Mutations in a minibinder against an archaeal AAA+ ATPase domain-containing protein

The target was an AAA+ ATPase domain-containing protein from a Nitrososphaerales archaeon.

Target sequence: MPRLQIKDLFGKRVVITGEVGTGKTRLLSKLIDEAALAYDSKVAVLDLAPEVQINPNTTVGASVKTYCKHLNQVNYLRPKVIYAPRVQGRNKEEVLNLASKNASTIEPLLVSLTSTPPDILFIDDLTIYLQAGKIDLLTTLISKVRTFIATAYKGKVLLDDKGSGLSELEDNMLKYLLNDSKLNILEVPL

Starting binder: MKKYADMSPEEQRQVRIRRLAESIDFSLKYVPGVKTPEEAKAEIDKDYLASFTPEEQEEALALLR

Here is the predicted structure of the unmutated complex.
């Protein structure tokens, strides 16, 4: 695991990329806890990781909630429902529809954060919005936040999109974001 | 600014209350159909909300009334 420390990331914009299981969420969670303990600053966490329902009473997701010990010291924002479109969509139309639903659900939170920007913004997992979201809303938000740290999927294991084209759209939007010369985002591949 | 770890237990409690109030306020202002702080609280992630005591939750609501 890279030796990133929150104190070295102030004023920077970072996207941690990698395959499933490379520890992106664990690394982000370490940085969140460091920020929470170090500051009476406005720290916000936007948790977009899909939760998979195992049974009617139990929902399980890989999320910062699993690793973070200090979330009640930050402004934690999570939509009630976030789909995993490539997993949950039965065909290409459903994959695209679920991605669009995620984007619509997430958009008000981005608008809210843009109106009252935190000092430090964490997003896990940026890729869920990139699938069908409005890139200009995201880049505007990032431009207003002094410290930005996010995770994004970059890999080959989760590429089956049932012929929808979602995986290519997602990858293209991530590349577009990482290459934005005004945001100057540092990619940290895991 | 004082580090959270250096705060008294009461100062730490006030930080937690403010952060929860911020989360509720986001829902109140931006989730369609939500009109009261109590309704906005119902939109908050269950596990996050459970990490606050009932007293902290009520104090966060009071900040928004």
């Amino acid at each position: 695991m890279p030796r990133l420390q929150i104190k070295d990331l102030f004023g920077k914009r970072v996207v941690i990329t990698g395959e499933v299981g490379t520890g992106k969420t664990r690394l982000l969670s370490k940085l969140i806890d460091e920020a929470a303990l170090a500051y009476d600053s406005k720290v916000a966490v936007l948790d977009l990781a899909p939760e998979v329902q195992i049974n009617p009473n139990t929902t399980v997701g890989a999320s910062v909630k699993t690793y973070c010990k200090h979330l009640n010291q930050v402004n934690y924002l999570r939509p009630k429902v976030i789909y995993a479109p490539r997993v949950q969509g039965r065909n290409k139309e459903e994959v695209l529809n679920l991605a669009s639903k995620n984007a619509s659900t997430i958009e008000p939170l981005l608008v809210s954060l843009t109106s009252t920007p935190p000092d430090i913004l964490f997003i896990d997992d940026l890729t869920i919005y990139l699938q069908a979201g409005k890139i200009d809303l995201l880049t505007t938000l990032i431009s207003k936040v002094r410290t930005f740290i996010a995770t994004a999927y970059k890999g080959k294991v989760l590429l089956d999109d049932k012929g929808s084209g979602l995986s290519e759209l997602e990858d293209n939007m991530l590349k577009y974001l990482l290459n934005d010369s005004k945001l100057n985002i540092l990619e940290v591949p895991l | 600014m004082k580090k959270y770890a250096d705060m008294s237990p009461e100062e730490q409690r006030q930080v937690r209350i403010r952060r929860l109030a911020e989360s509720i306020d986001f829902s109140l202002k931006y989730v369609p159909g939500v009109k009261t702080p109590e309704e906005a609280k119902a939109e908050i992630d269950k596990d996050y909300l459970a990490s606050f005591t009932p007293e902290e939750q009520e104090e966060a609501l009071a900040l928004l009334r």

All structures and effects on binding described here came from computation rather than experiment.

1. Glutamate in place of the binder's Arg19 was predicted to leave the stability of the complex about unchanged. From helix 1, the arginine had hydrogen-bonded to the backbone of target Ser41 and lain against Gln73 and Val74. The glutamate instead touched target Phe10, with the binder docked differently, so the tie said little about whether the original site tolerated an acid. The starting sequence remained the working design.

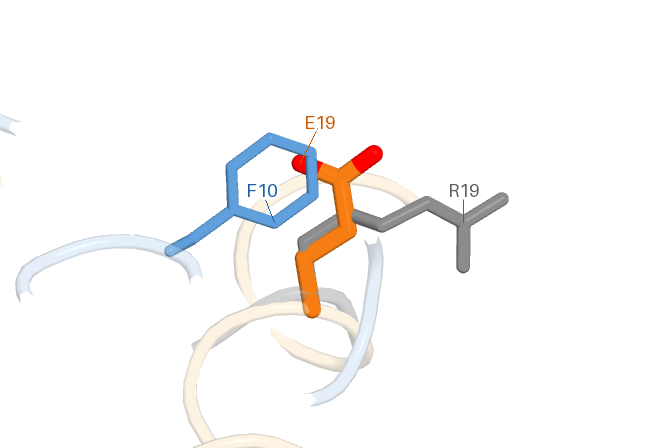
Glutamate (orange) in place of Arg19 (gray) with target Phe10 (blue), the old binder superimposed on the new pose. Here and below, any dashes link polar atoms that lie close in one sampled model; the description keeps to bonds found in a majority of the models.

2. Threonine in place of Tyr48, in binder helix 3, was predicted to destabilize the complex severely. The tyrosine had rested on target Leu71 and Tyr76 and hydrogen-bonded to the Val74 backbone, whereas the mutant could not be placed reliably on the target. Threonine was probably too short to supply either the packing or the bond. Tyr48 stayed.

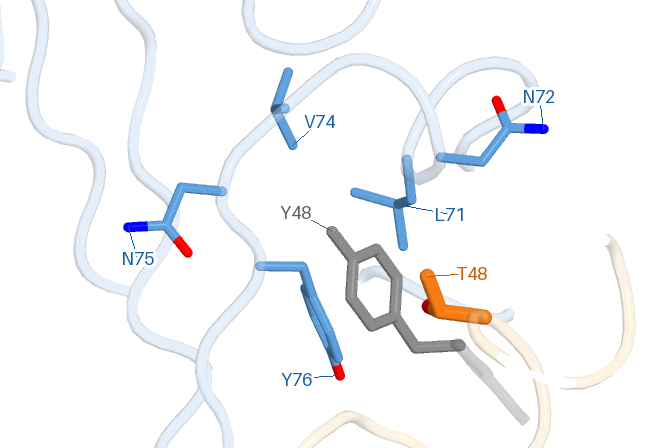
Threonine in place of Tyr48, with target Leu71, Asn72, Val74, Asn75 and Tyr76.

3. With asparagine in place of Phe26, in binder helix 1, the prediction was a large stabilization. The ring had contacted target Leu77, Ser112 and Leu113. Asparagine kept the Leu77 contact and hydrogen-bonded to target Asn75 and Ser112, although binder Ser23 lost its own bond to Asn75. The amide apparently satisfied polar groups that a phenyl ring could not. This mutant became the working design.

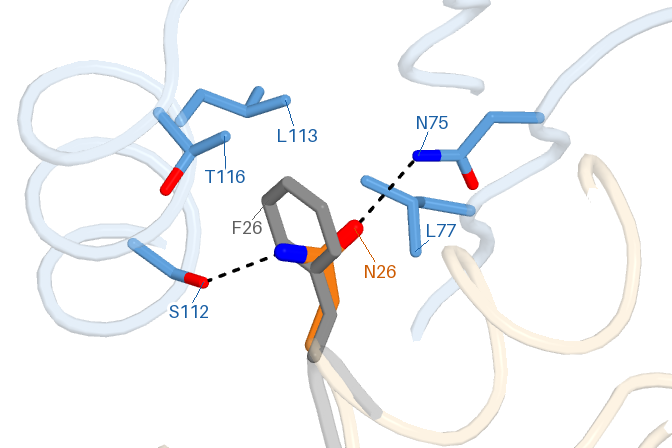
Asparagine in place of Phe26, with target Asn75, Leu77, Ser112 and Leu113.

4. Asparagine in place of Lys2, in the binder's N-terminal loop, together with tryptophan in place of Tyr48, was predicted to destabilize the complex. Residue 2 lost its main-chain hydrogen bond with target Asp40. Tryptophan still covered target Leu71 and Tyr76, but bonded to the backbone of Leu71 rather than those of Val74 and Tyr76. The indole may have fitted this strand edge less well, though either mutation could have been responsible. Neither was kept.

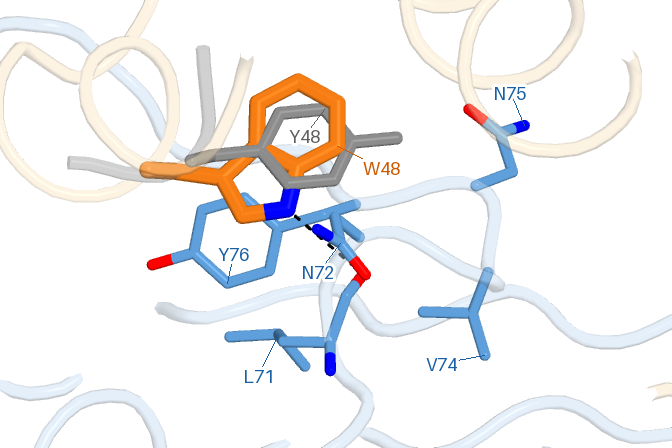
Tryptophan in place of Tyr48, with target Leu71, Asn72, Val74 and Tyr76.

5. The next mutant, with glycine in place of Met1 and methionine in place of Ser27, was predicted to stabilize the complex. Glycine gave up the N-terminal contact with target Tyr39. In helix 1, where Ser27 had made no lasting contact, methionine reached target Leu77. Added hydrophobic packing was a plausible cause, but neither mutation was tested alone. Both entered the working design.

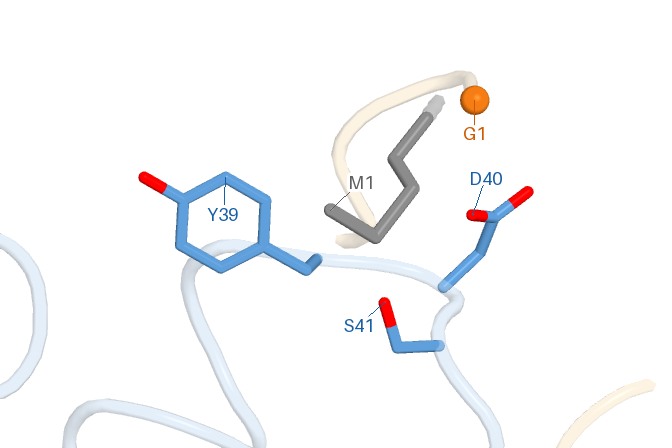
Glycine in place of Met1, with target Tyr39, Asp40 and Ser41.

6. Destabilization was predicted for threonine in place of Ser23, in binder helix 1. In these models both residues hydrogen-bonded to target Asn75 and the Tyr76 backbone. However, binder Glu22 lost its contact with Asn75, and binder Tyr48 its bond to Tyr76. The extra methyl group may have disturbed a close fit against the target strand, and serine was retained.

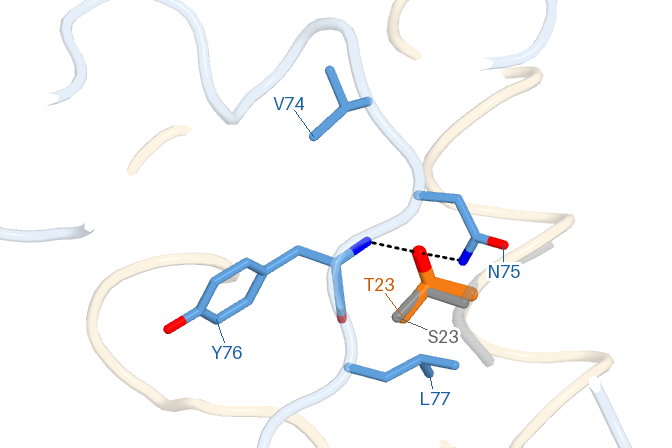
Threonine in place of Ser23, with target Val74, Asn75, Tyr76 and Leu77.

7. Leucine in place of Glu22, on the same helix, was predicted to destabilize the complex. Either side chain lay against target Asn75, and the differences appeared elsewhere. Binder Arg19 gained polar contacts with target Asp40 and Ser41, while hydrogen bonds from binder Ala42 to target Lys80 and from binder Tyr48 to target Tyr76 disappeared. This exchange offered no clear explanation. Glu22 stayed.

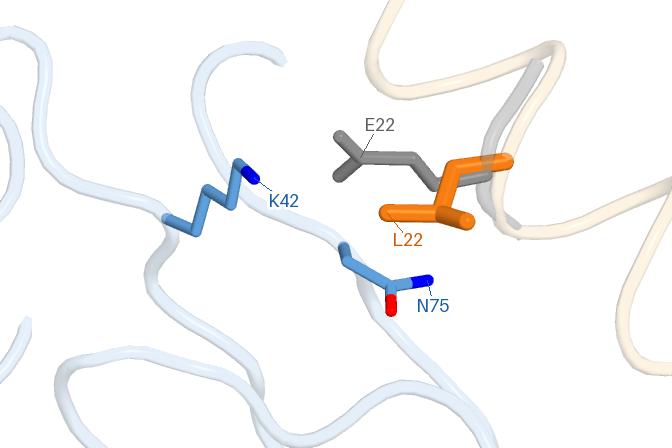
Leucine in place of Glu22, with target Lys42 and Asn75.

8. Asparagine in place of the binder's Gly1 made no appreciable difference to predicted stability. It restored a contact with target Tyr39, and binder Arg19 gained a salt bridge to target Asp40. Touching Tyr39 from the chain end therefore seemed to be worth little, and the working design kept glycine.

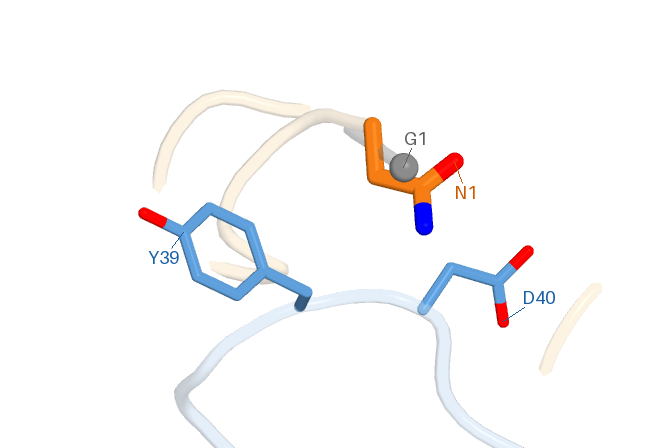
Asparagine in place of Gly1, with target Tyr39 and Asp40.

9. Glutamine in place of Ser51 and lysine in place of Phe52, where binder helix 3 ran into a loop, were together predicted to destabilize the complex greatly. Both positions still contacted target Asn72, and lysine even added a hydrogen bond to it, while binder Tyr48 lost its bond to target Tyr76. These changes hardly accounted for so large an effect. Perhaps the phenyl ring had also supported the binder's fold, but the mutations were not separated. Both were dropped.

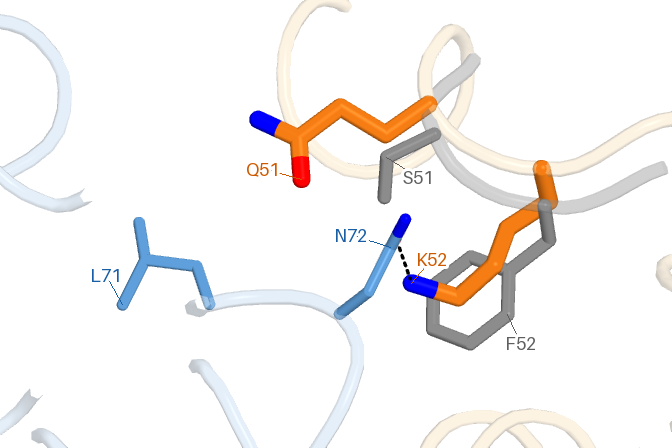
Glutamine and lysine in place of Ser51 and Phe52, with target Leu71 and Asn72.

10. Arginine in place of Asn26, combined with glutamine in place of Asp45 in the loop before binder helix 3, left predicted stability much the same. Arginine lost the hydrogen bond to target Asn75, kept one to Ser112 and reached the backbones of Ser112 and Thr116. Meanwhile target Lys65 lost its salt bridges to binder residues 45 and 47. Gains and losses may have cancelled, or both may have been small. The working design was unchanged.

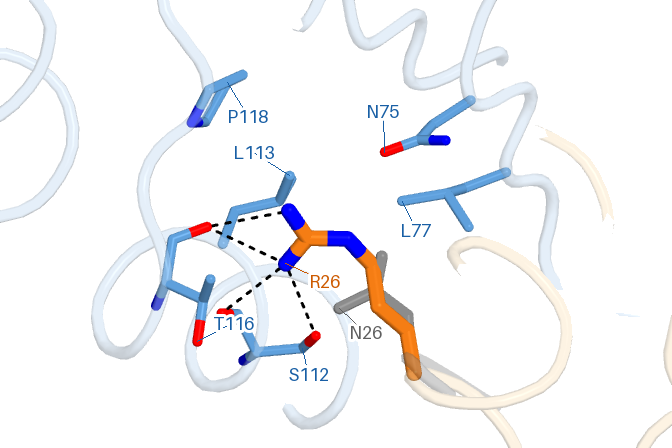
Arginine in place of Asn26, with target Asn75, Leu77, Ser112, Leu113 and Thr116.

11. For threonine in place of the binder's Arg19, a large destabilization was predicted. Threonine still touched target Gln73 and Val74 but no longer reached Lys42, and binder Lys2 and Met7 both let go of target Asp40. In this pose the long arginine probably helped seat the binder's N-terminal region against that acidic loop residue; the earlier glutamate had tied only in another pose. Arg19 was retained.

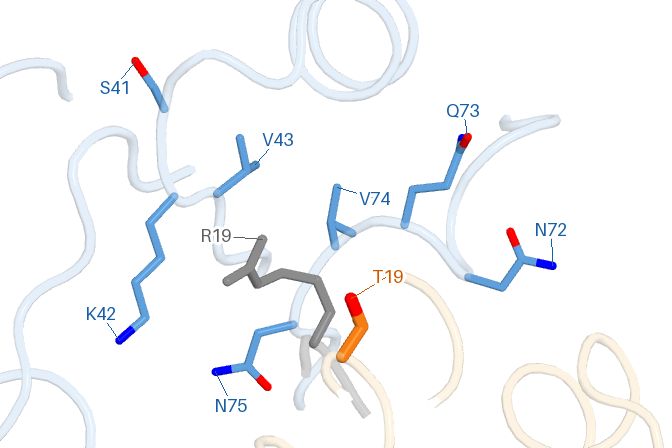
Threonine in place of Arg19, with target Ser41 to Val43 and Asn72 to Asn75.

12. Serine in place of Tyr30, in binder helix 1, was predicted to stabilize the complex. Tyrosine had hydrogen-bonded to the backbone of target Thr105 and leaned on Thr105, Pro108 and Leu109. Serine kept the latter two contacts and bonded to the Pro108 backbone instead. Binder Ser23 also gained a main-chain bond to target Asn75, and binder Glu43 settled against target Lys80, suggesting that the smaller residue allowed a closer fit. The mutation was carried forward.

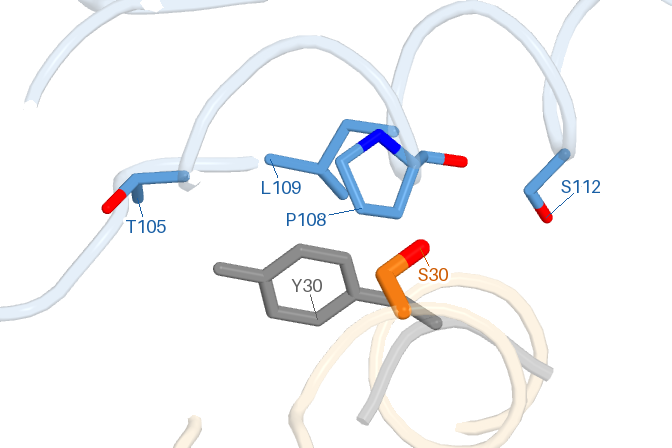
Serine in place of Tyr30, with target Thr105, Pro108, Leu109 and Ser112.

13. Tyrosine in place of the binder's Lys2 was predicted neither to stabilize nor to destabilize the complex noticeably. The main-chain bond with target Asp40 was lost, and tyrosine only grazed Tyr39 and Asp40. That bond thus looked dispensable, which hinted that tryptophan had been the costlier mutation in the fourth mutant. Lys2 stayed.

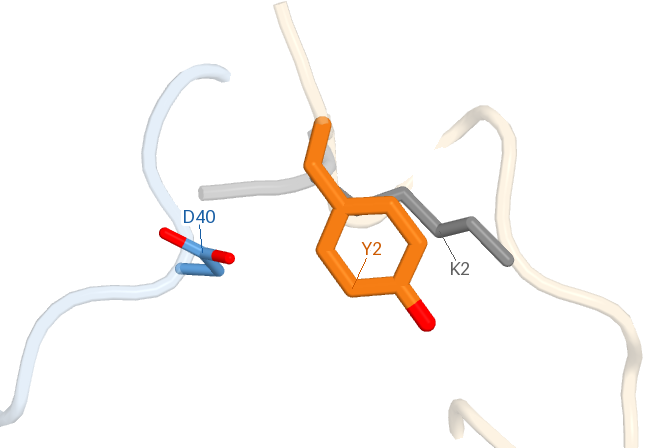
Tyrosine in place of Lys2, with target Asp40.

14. With asparagine in place of the binder's Ser51, the complex was predicted to be about as stable as before. Both residues touched target Asn72 and hydrogen-bonded to it through their main chain, an interaction that needed no particular side chain. The working design kept serine.

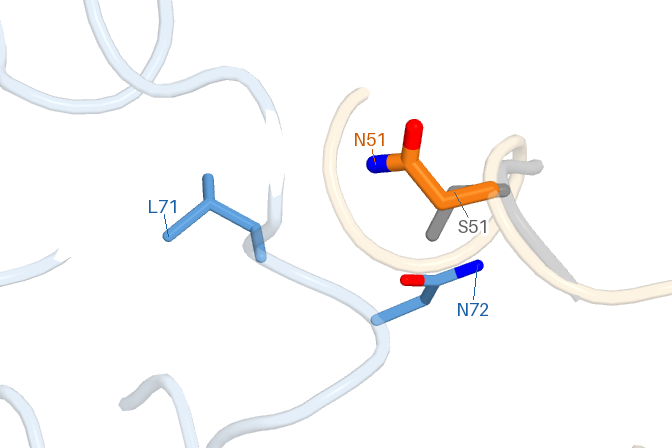
Asparagine in place of Ser51, with target Leu71 and Asn72.

15. Histidine in place of Lys3, in the binder's N-terminal loop, was predicted to be roughly neutral. It preserved the contact with target Ala38 and added a hydrogen bond to that residue's backbone, which may merely have replaced a bond to water. It was not adopted.

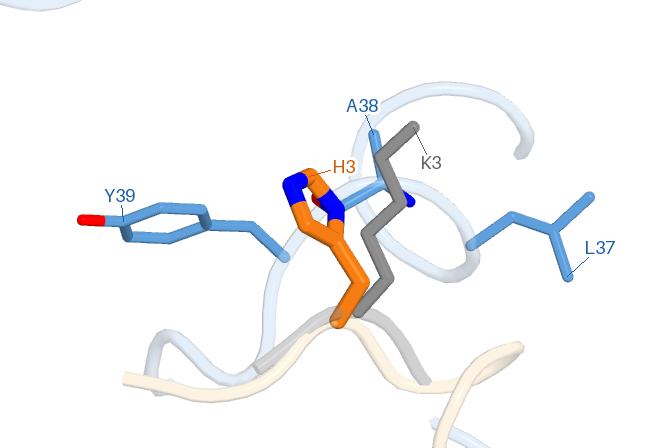
Histidine in place of Lys3, with target Leu37, Ala38 and Tyr39.

The best design was the twelfth mutant, carrying Gly1, Asn26, Met27 and Ser30. It was predicted to form a far more stable complex than the starting binder, with a confidently modelled interface.

Final binder: GKKYADMSPEEQRQVRIRRLAESIDNMLKSVPGVKTPEEAKAEIDKDYLASFTPEEQEEALALLR

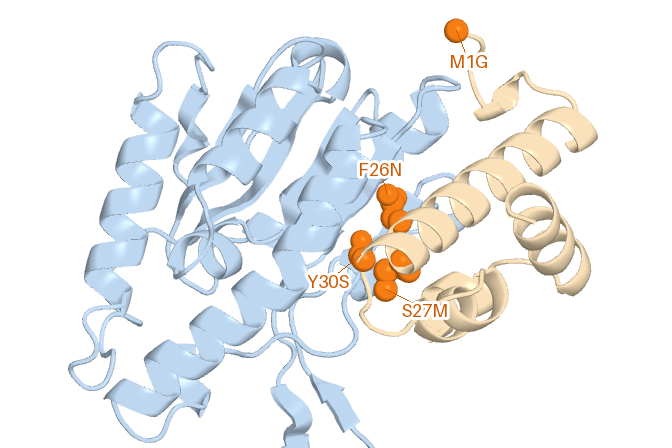
The final complex, with the target pale blue, the binder pale orange and side chains that differ from the start as orange spheres.

Overall, the predictions favored a binder gripping the target from Leu71 to Leu77 with a mixture of packing and hydrogen bonds. On the binder, that meant tyrosine at 48 to reach the strand's backbone, a long arginine at 19 beside target Asp40 and Gln73, and a small serine at 23. Position 26 suited a polar side chain able to bond to target Ser112, and position 30 a small hydroxyl beside target Pro108. Methionine at 27 probably helped by covering target Leu77. Binder acids faced target Lys65 and Lys80, although their value was never isolated.

The predictions argued against the original aromatic rings at binder positions 26 and 30, threonine at 19, 23 or 48, and leucine at 22. Tryptophan at 48 and the Gln51 and Lys52 pair were suspect on the evidence of double mutants only. Extra contacts from the binder's first three residues brought little predicted benefit.